A phenylalanine sits on a strand of the transcriptional regulatory protein TcrA from Gimesia panareensis, beside a helix bearing a methionine and a glutamate. This is the surface our nanobody is modelled against. All structures and binding outcomes here are computed predictions, and none comes from an assay.

Target: MTTKNNQRPLSKLDDYRVLLVEDDPDSQRQITHYLEQAGANVFVVDNGQAAINMALEATQNGFQFEIILMDIEMPGLTGFEAASQLRSEGYKGNIIAFTAYEEKYCREQSLRAGCDEFISKLANRETILEVIRNHSFQQYLKQRMNRVAKTFFNLD

Starting nanobody: EVQLQASGGGFVQPGGSLRLSCAASGSTSGLYYVGWFRQAPGKEREFVSAIIWNGDGRSYYADSVKGRFTISRDNSKNTVYLQMNSLRAEDTATYYCAPLGGGYPRGGYGYWGQGTQVTVSS

Computed backbone of the complex, before any changes:
Amino acid sequence: MTTKNNQRPLSKLDDYRVLLVEDDPDSQRQITHYLEQAGANVFVVDNGQAAINMALEATQNGFQFEIILMDIEMPGLTGFEAASQLRSEGYKGNIIAFTAYEEKYCREQSLRAGCDEFISKLANRETILEVIRNHSFQQYLKQRMNRVAKTFFNLD
Amino acid sequence: EVQLQASGGGFVQPGGSLRLSCAASGSTSGLYYVGWFRQAPGKEREFVSAIIWNGDGRSYYADSVKGRFTISRDNSKNTVYLQMNSLRAEDTATYYCAPLGGGYPRGGYGYWGQGTQVTVSS
């Protein structure tokens, strides 16, 4: 069966821009490696304020991260506080909480802060990539629908 | 606190080359990345390229310029360069550089300068 159905391969993060917010250098290197092997372009910052600045400054200058992978347990401004501030300032991109906690409470707090999902830091490489792919695919579908609307209805 | 000034634009024929400069002055503490962006009349500003300010020279490119543009940094001059090769008409725009990640006041990126015009035409 020949297909032109525009399905995105679920095994790749081809040229996606990911903002990794992580204060531990070893974790930065490990996660960056996982994501780059899947094709992503990984930007790294090491605290919540830098994450806010980076996400908002990038958006203001005409590009948006497909995913922010936000460490929750950072010194100073927590990942929950950073996500909440991003949403209060109108940030629309995907924010995935990245935490050592797996409790239902952490998921509820992530969603209340404005995260779209969470990933355990104890998860294996495959699980991490799968969650990111699923959210990237959903954002791709949203963007495609918006482009179609702009094309047919001359909307900005 | 930090100020970034783009320069080096000009008129060039299709297929030609041009090198832009982004000179940093003032305090560069808190910079994570320096990005190049461009805006054609009547269009939204778009990302072109970025480079890490301190680090191993990690760099990023928009798909539309990958393979044709090269970003680099000269630490001794506090300057970031954008080498643009194989220029096309669609590269015509005002180019400007902006900080990413910590040195740019919220809502004030236009404060960093007027940019530099690149015009690609036969």

Numbering runs sequentially along each chain, not by an antibody scheme, and every substitution is in the binder.

## Round 1: G101M

Gly101, in CDR3, hydrogen-bonds through its backbone to target Glu57. Modelling methionine here appears to impair binding severely. No reliable pose emerges, so I can only infer that the position needs glycine's small size or backbone freedom.

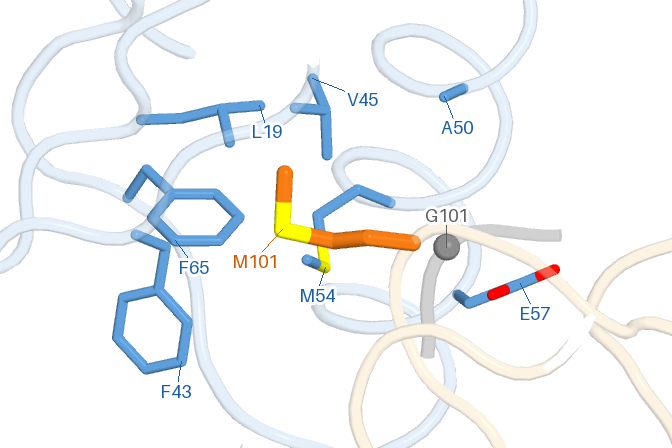
G101M overlaid on the earlier pose near target Met54 and Glu57, with old side chains gray, new ones orange and target residues blue. Only one of the repeated predictions is pictured each time, with dashes for its possible hydrogen bonds; the description keeps to bonds found in a majority of the models.

## Round 2: Y32W, Y33N

In CDR1, Tyr32 rests on target Val45 and Ala50 and hydrogen-bonds to Asp46 and Asn47. Binder Tyr33 covers target Phe43 and Met54 and bonds to the Val44 backbone. The variant is predicted to be a much weaker binder than the current lead. It finds no convincing placement, and either added bulk or the lost ring could be responsible.

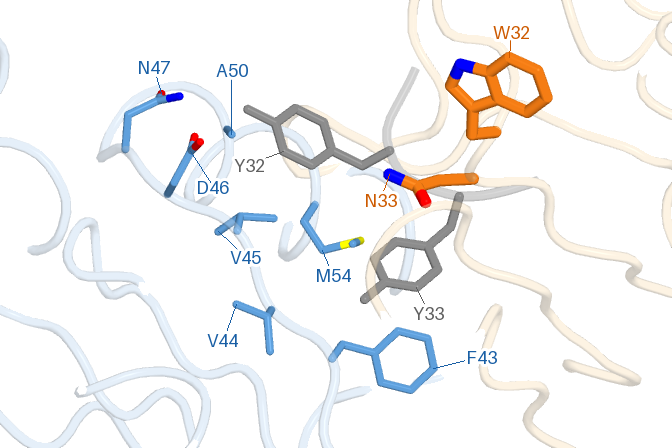
Y32W and Y33N on the earlier pose, near target Phe43 and Asp46.

## Round 3: L100W, G102A

In CDR3, Leu100 lies against target Met54 and Glu57, while Gly102 grazes target Asn53 and Glu57. With both substitutions, predicted affinity rises, and this becomes the current lead.

Trp100 spans target Phe43, Met54, Ala58 and Phe63, although binder Ala50 loses its contact with that Phe43. Ala102 remains peripheral. The broad indole probably covers this hydrophobic patch better, but this round does not separate the two changes.

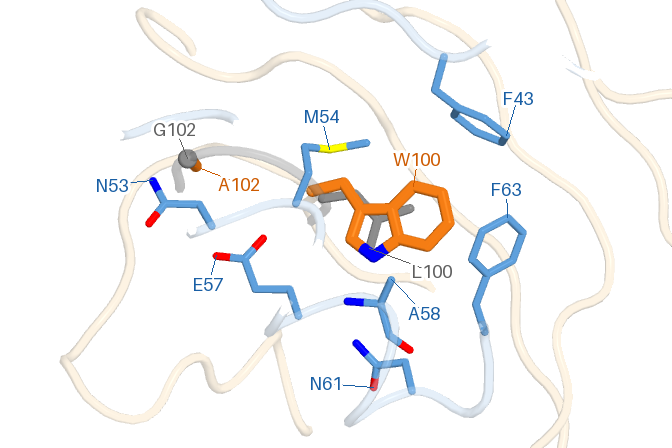
L100W and G102A near target Phe43, Met54 and Phe63.

## Round 4: G103R, G110S

Both CDR3 glycines only brush the target, Gly103 at its Asn53 and Glu57, Gly110 at its Gln60 and Asn61. We'd expect weaker binding than the current lead's.

Arg103 forms a salt bridge with target Asp46, and the loop gains backbone bonds to target Asn53. Ser110 has no lasting partner, and binder Tyr109 no longer rests against target Gln60. The contacts alone do not explain the decline.

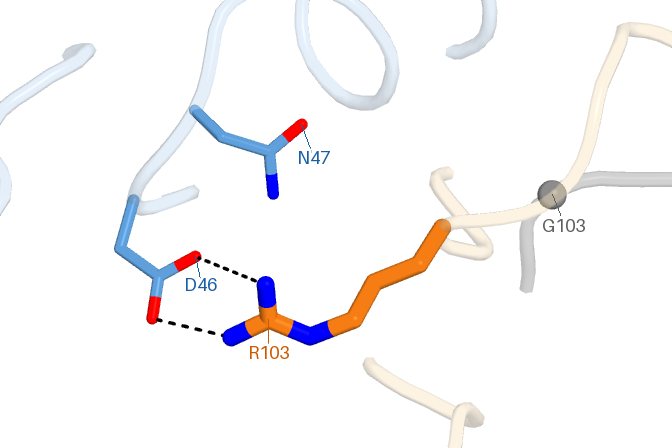
G103R near target Asp46 and Asn47, with the old binder overlaid.

## Round 5: G101S, A102E, Y109N

Gly101 bonds to target Glu57, Ala102 skims the same helix, and Tyr109, also in CDR3, leans on target Gln60 with a backbone hydrogen bond. Predicted binding is greatly diminished, with no dependable pose. Losing the glycine might suffice, though a new carboxylate near target Glu57 could add repulsion.

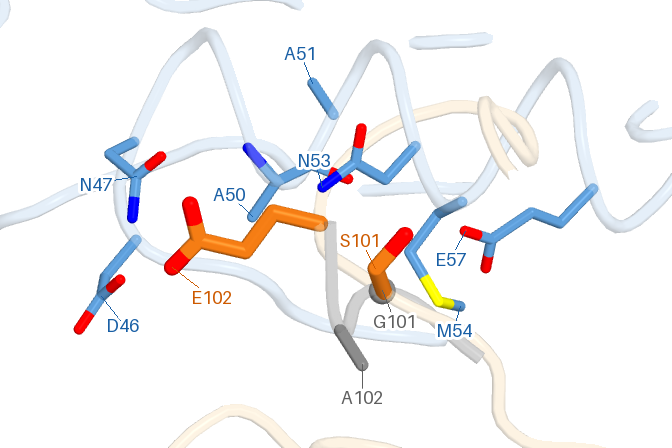
G101S and A102E on the earlier pose, near target Asn53 and Glu57.

## Round 6: G101I, G108Y

Gly101 has its bond to target Glu57, whereas Gly108, further along CDR3, has no stable partner. The modelled pair appears to weaken binding drastically. Without a trustworthy structure, I suspect that branched isoleucine fits poorly so near the target helix.

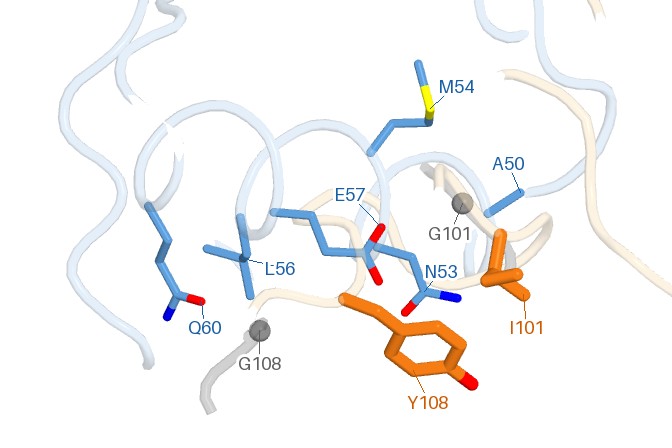
G101I and G108Y on the earlier pose, near target Asn53 and Glu57.

## Round 7: Y33F, G101D, Y104F

Tyr33 bonds to the target's Val44 backbone, and Gly101 to target Glu57, which CDR3's Tyr104 only grazes. This variant is computed to be much the weaker binder. Its placement is unresolved, but it removes a bonding hydroxyl and would put an acid beside a glutamate, both plausible costs.

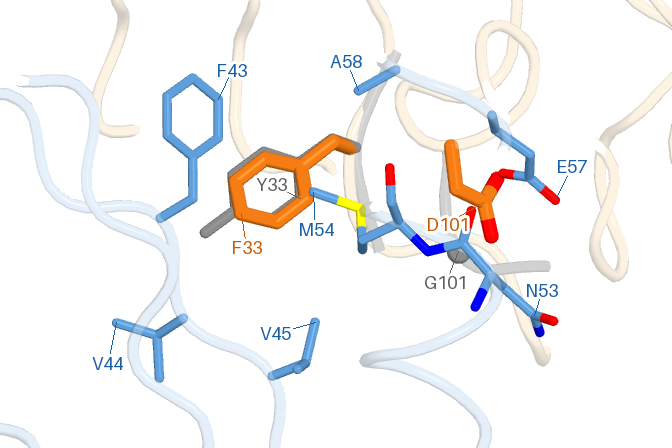
Y33F and G101D on the earlier pose, near target Val44 and Glu57.

## Round 8: Y33F, G101M

Tyr33 and Gly101, partners of target Val44 and Glu57, now change without Tyr104. Should the binder carry both substitutions, its predicted affinity falls steeply, and no clear pose remains. G101M was already damaging alone, so we learn little about Y33F.

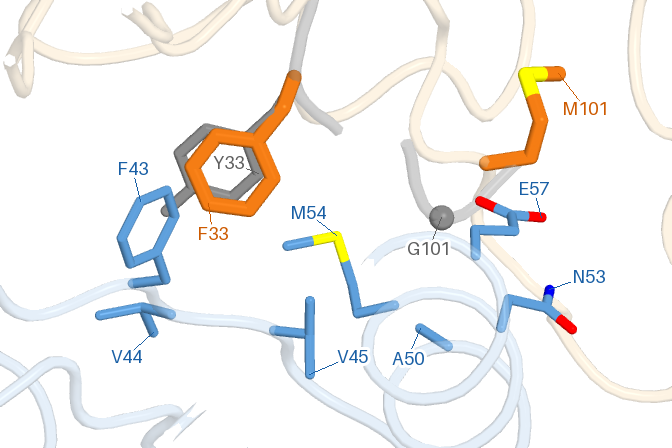
Y33F and G101M on the earlier pose, near target Phe43 and Glu57.

## Round 9: P99Y

Pro99, at the base of CDR3, makes only glancing contact with target Glu57. We'd expect far weaker binding than the current lead's. The complex cannot be modelled reliably, perhaps because proline's restricted backbone sets the path of the loop.

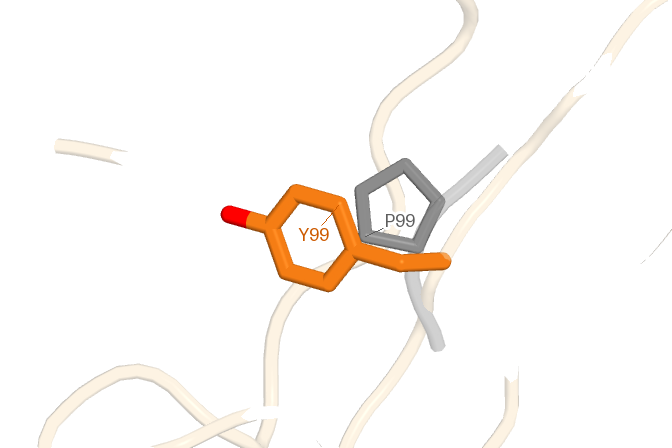
P99Y on the earlier pose, with no target residue close enough to draw.

## Round 10: G103T, Y109R, Y111K

Within CDR3, Gly103 brushes target Asn53 and Glu57, Tyr109 rests on target Gln60, and Tyr111 has no consistent contact. Predicted binding is greatly enhanced, and all three substitutions enter the current lead.

Thr103 sits against target Gln49 and Ala50. Arg109 lies along target Asn53 and Glu57 and forms a salt bridge with Glu89, while Lys111 stays unengaged. Binder Tyr32 and Trp100 add contacts with target Asp46 and Phe65 respectively, and the Ala102 backbone bonds to target Asn53. Positive charge plausibly suits this acidic surface, but the credit belongs to the set.

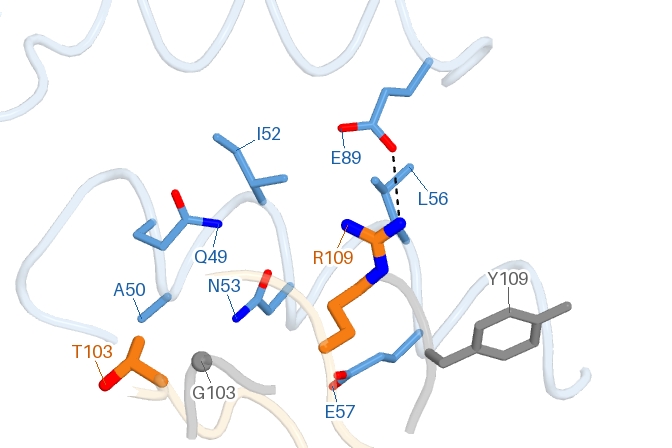
Y109R and G103T near target Gln49, Asn53 and Glu89, with the old binder overlaid.

## Round 11: G108A

Gly108 now makes a backbone hydrogen bond to target Asn53. Modelling alanine here appears to impair binding. That bond disappears, and binder Thr103 loses target Ala50, suggesting that even a methyl group disturbs the loop's fit.

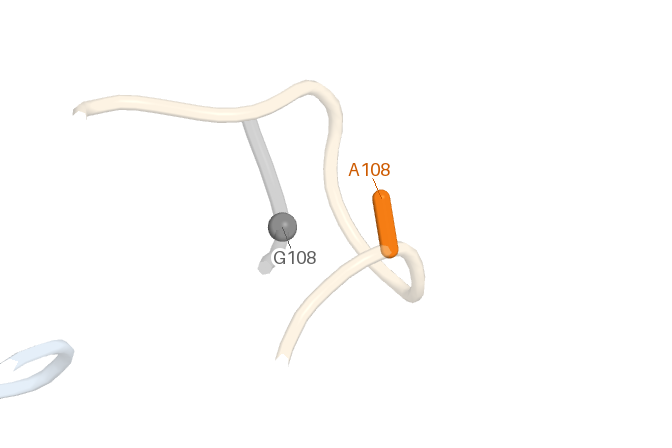
G108A with the old binder overlaid and no target residue close enough to draw.

## Round 12: W100L, T103S, G108S

Trp100 covers the hydrophobic patch and bonds to the target's Met54 backbone. Thr103 meets target Gln49 and Ala50, and Gly108 bonds to target Asn53. The variant is predicted to be by far the weaker binder.

Leu100 keeps only target Met54, Ser103 scarcely reaches the surface, and Ser108 disengages. Each loss could contribute.

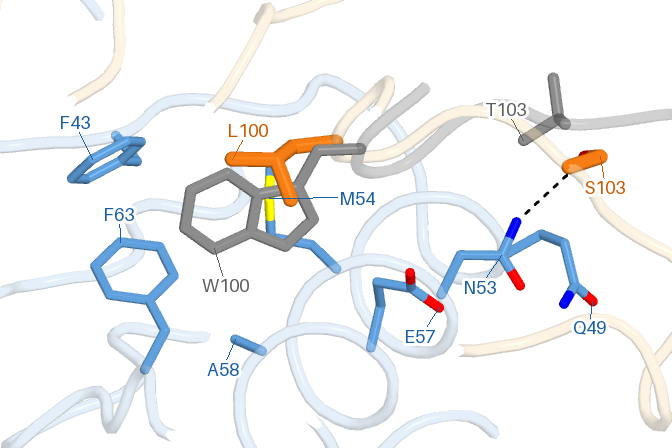
W100L and T103S near target Phe43, Gln49 and Met54.

## Round 13: Y33W

Tyr33 lies over target Phe43 and Met54 and bonds to the Val44 backbone. With tryptophan there, predicted affinity rises, giving a new current lead.

Trp33 keeps the same partners, and binder Tyr60 gains a hydrogen bond to target Glu36. The indole probably offers more packing surface while its NH replaces the hydroxyl as donor.

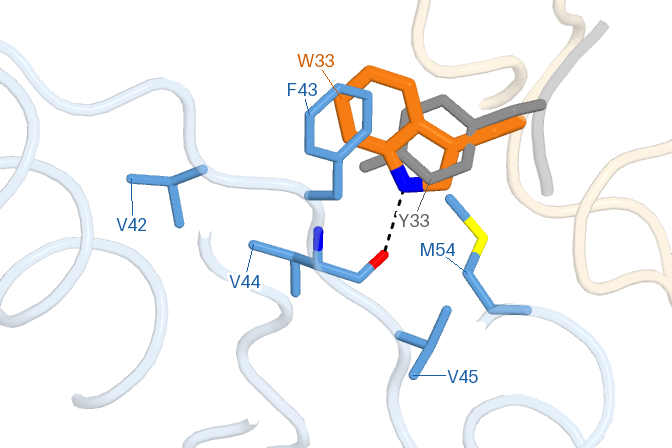
Y33W against target Phe43, Val44 and Met54.

## Round 14: Y32F, W33Y, G101R

Tyr32 bonds to target Asp46 and Asn47, Trp33 covers target Phe43 and Met54, and Gly101 bonds to target Glu57. We'd expect binding far below the current lead's, and no credible pose appears. The CDR1 changes confound matters, but every replacement tried for Gly101 accompanies this result, whatever its charge, which points to space or backbone geometry.

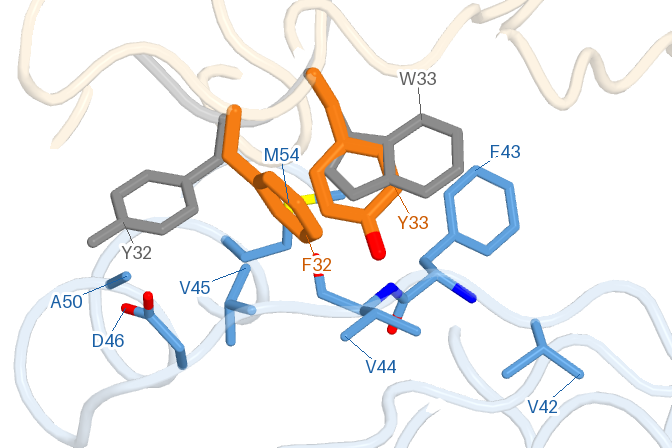
Y32F and W33Y on the earlier pose, near target Phe43 and Asp46.

## Round 15: W100L, T103G, R109Y

These reversions replace Trp100 on the hydrophobic patch, Thr103 on target Gln49 and Ala50, and Arg109 at target Glu89. Computed binding is sharply diminished.

Leu100 touches only target Met54, Gly103 bonds to target Glu57, and Tyr109 lies on target Leu56, Glu57 and Gln60. The rearranged contacts apparently cannot replace the lost packing and salt bridge.

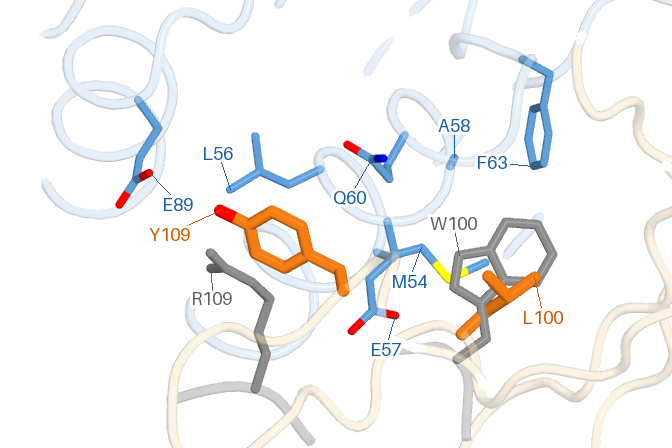
W100L and R109Y near target Met54, Glu57 and Glu89.

## Round 16: W100L

Trp100 contacts target Phe43, Met54, Ala58, Phe63 and Phe65. Modelled alone, its return to leucine appears to impair binding severely.

Leu100 retains target Met54 but makes no hydrogen bond to its backbone, and binder Trp112 loses target Glu57. This isolates the tryptophan's value, which likely comes from combining reach across the patch with a polar anchor.

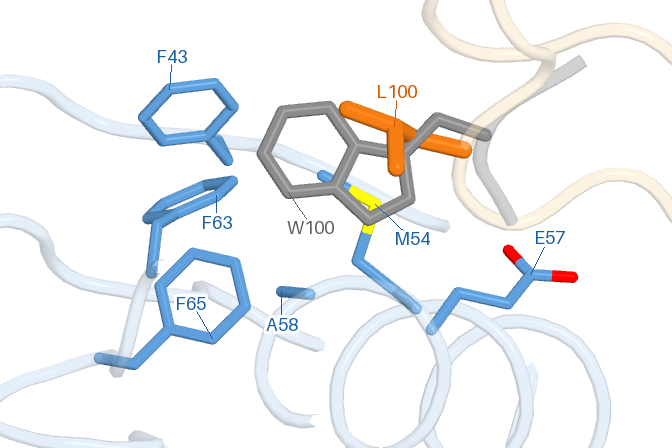
W100L near target Phe43, Met54, Phe63 and Phe65.

## Round 17: R58W, R109Y

Arg58, in CDR2, touches target Thr32 and pairs with Glu36, while binder Arg109 pairs with target Glu89. The variant is predicted to bind much more weakly than the current lead.

Trp58 settles on target Val44, and Tyr109 on target Asn53, Leu56 and Glu57. Both salt bridges are gone, and aromatic packing seems a poor exchange.

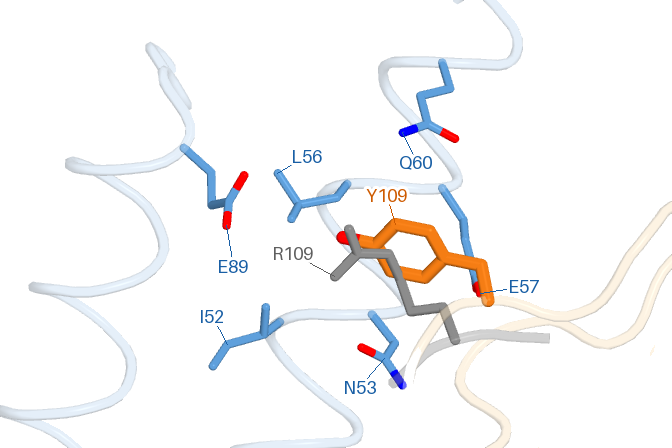
R109Y near target Asn53, Leu56, Glu57 and Glu89.

## Round 18: Y32F, R109Y

Tyr32 hydrogen-bonds to target Asp46 and Asn47, and Arg109 reaches target Glu89. Should the binder carry both substitutions, its predicted affinity falls.

Phe32 preserves the packing without the hydrogen bonds, and Tyr109 keeps only target Glu57. Lost polar interactions are the likely cause, though I cannot apportion it between the sites.

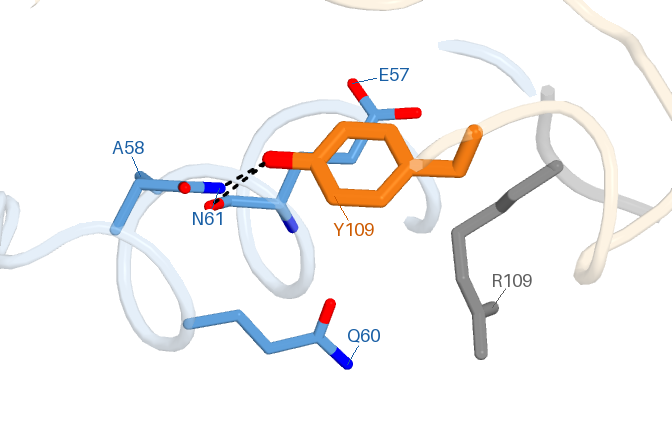
R109Y near target Glu57 and Gln60, with the old binder overlaid.

## What the target wants

The best design is that of round 13, carrying Y33W, L100W, G102A, G103T, Y109R and Y111K. It is predicted to bind far better than the starting nanobody, with a confidently modelled interface.

Final nanobody: EVQLQASGGGFVQPGGSLRLSCAASGSTSGLYWVGWFRQAPGKEREFVSAIIWNGDGRSYYADSVKGRFTISRDNSKNTVYLQMNSLRAEDTATYYCAPWGATYPRGGRGKWGQGTQVTVSS

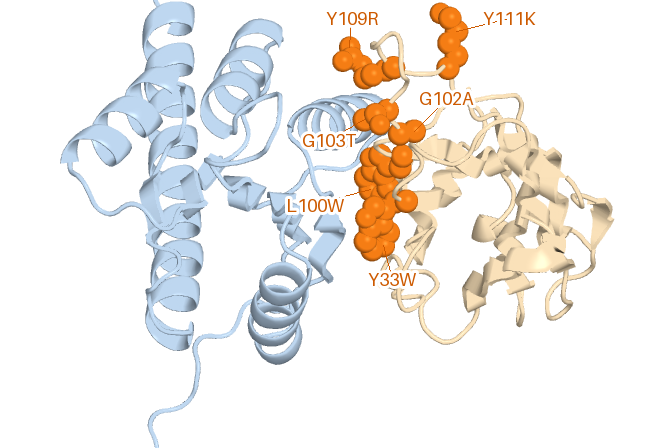
The final complex, with the target pale blue, the binder pale orange and substituted side chains as orange spheres.

The predictions favor tryptophans at binder positions 33 and 100, covering the patch around target Phe43 and Met54 while hydrogen-bonding to the target backbone. Single substitutions support both. Around them, the favored design places Tyr32 at target Asp46 and Asn47, Thr103 against the helix, and Arg58 and Arg109 opposite target Glu36 and Glu89, although that evidence comes from combined changes. Framework Tyr60 also lines the target strand, but is untested.

The predictions also favor keeping the binder's Pro99, Gly101 and Gly108, which probably let CDR3 lie close along the helix. They argue against enlarging those residues, shrinking Trp100 to leucine, or trading the salt-bridging arginines for aromatics.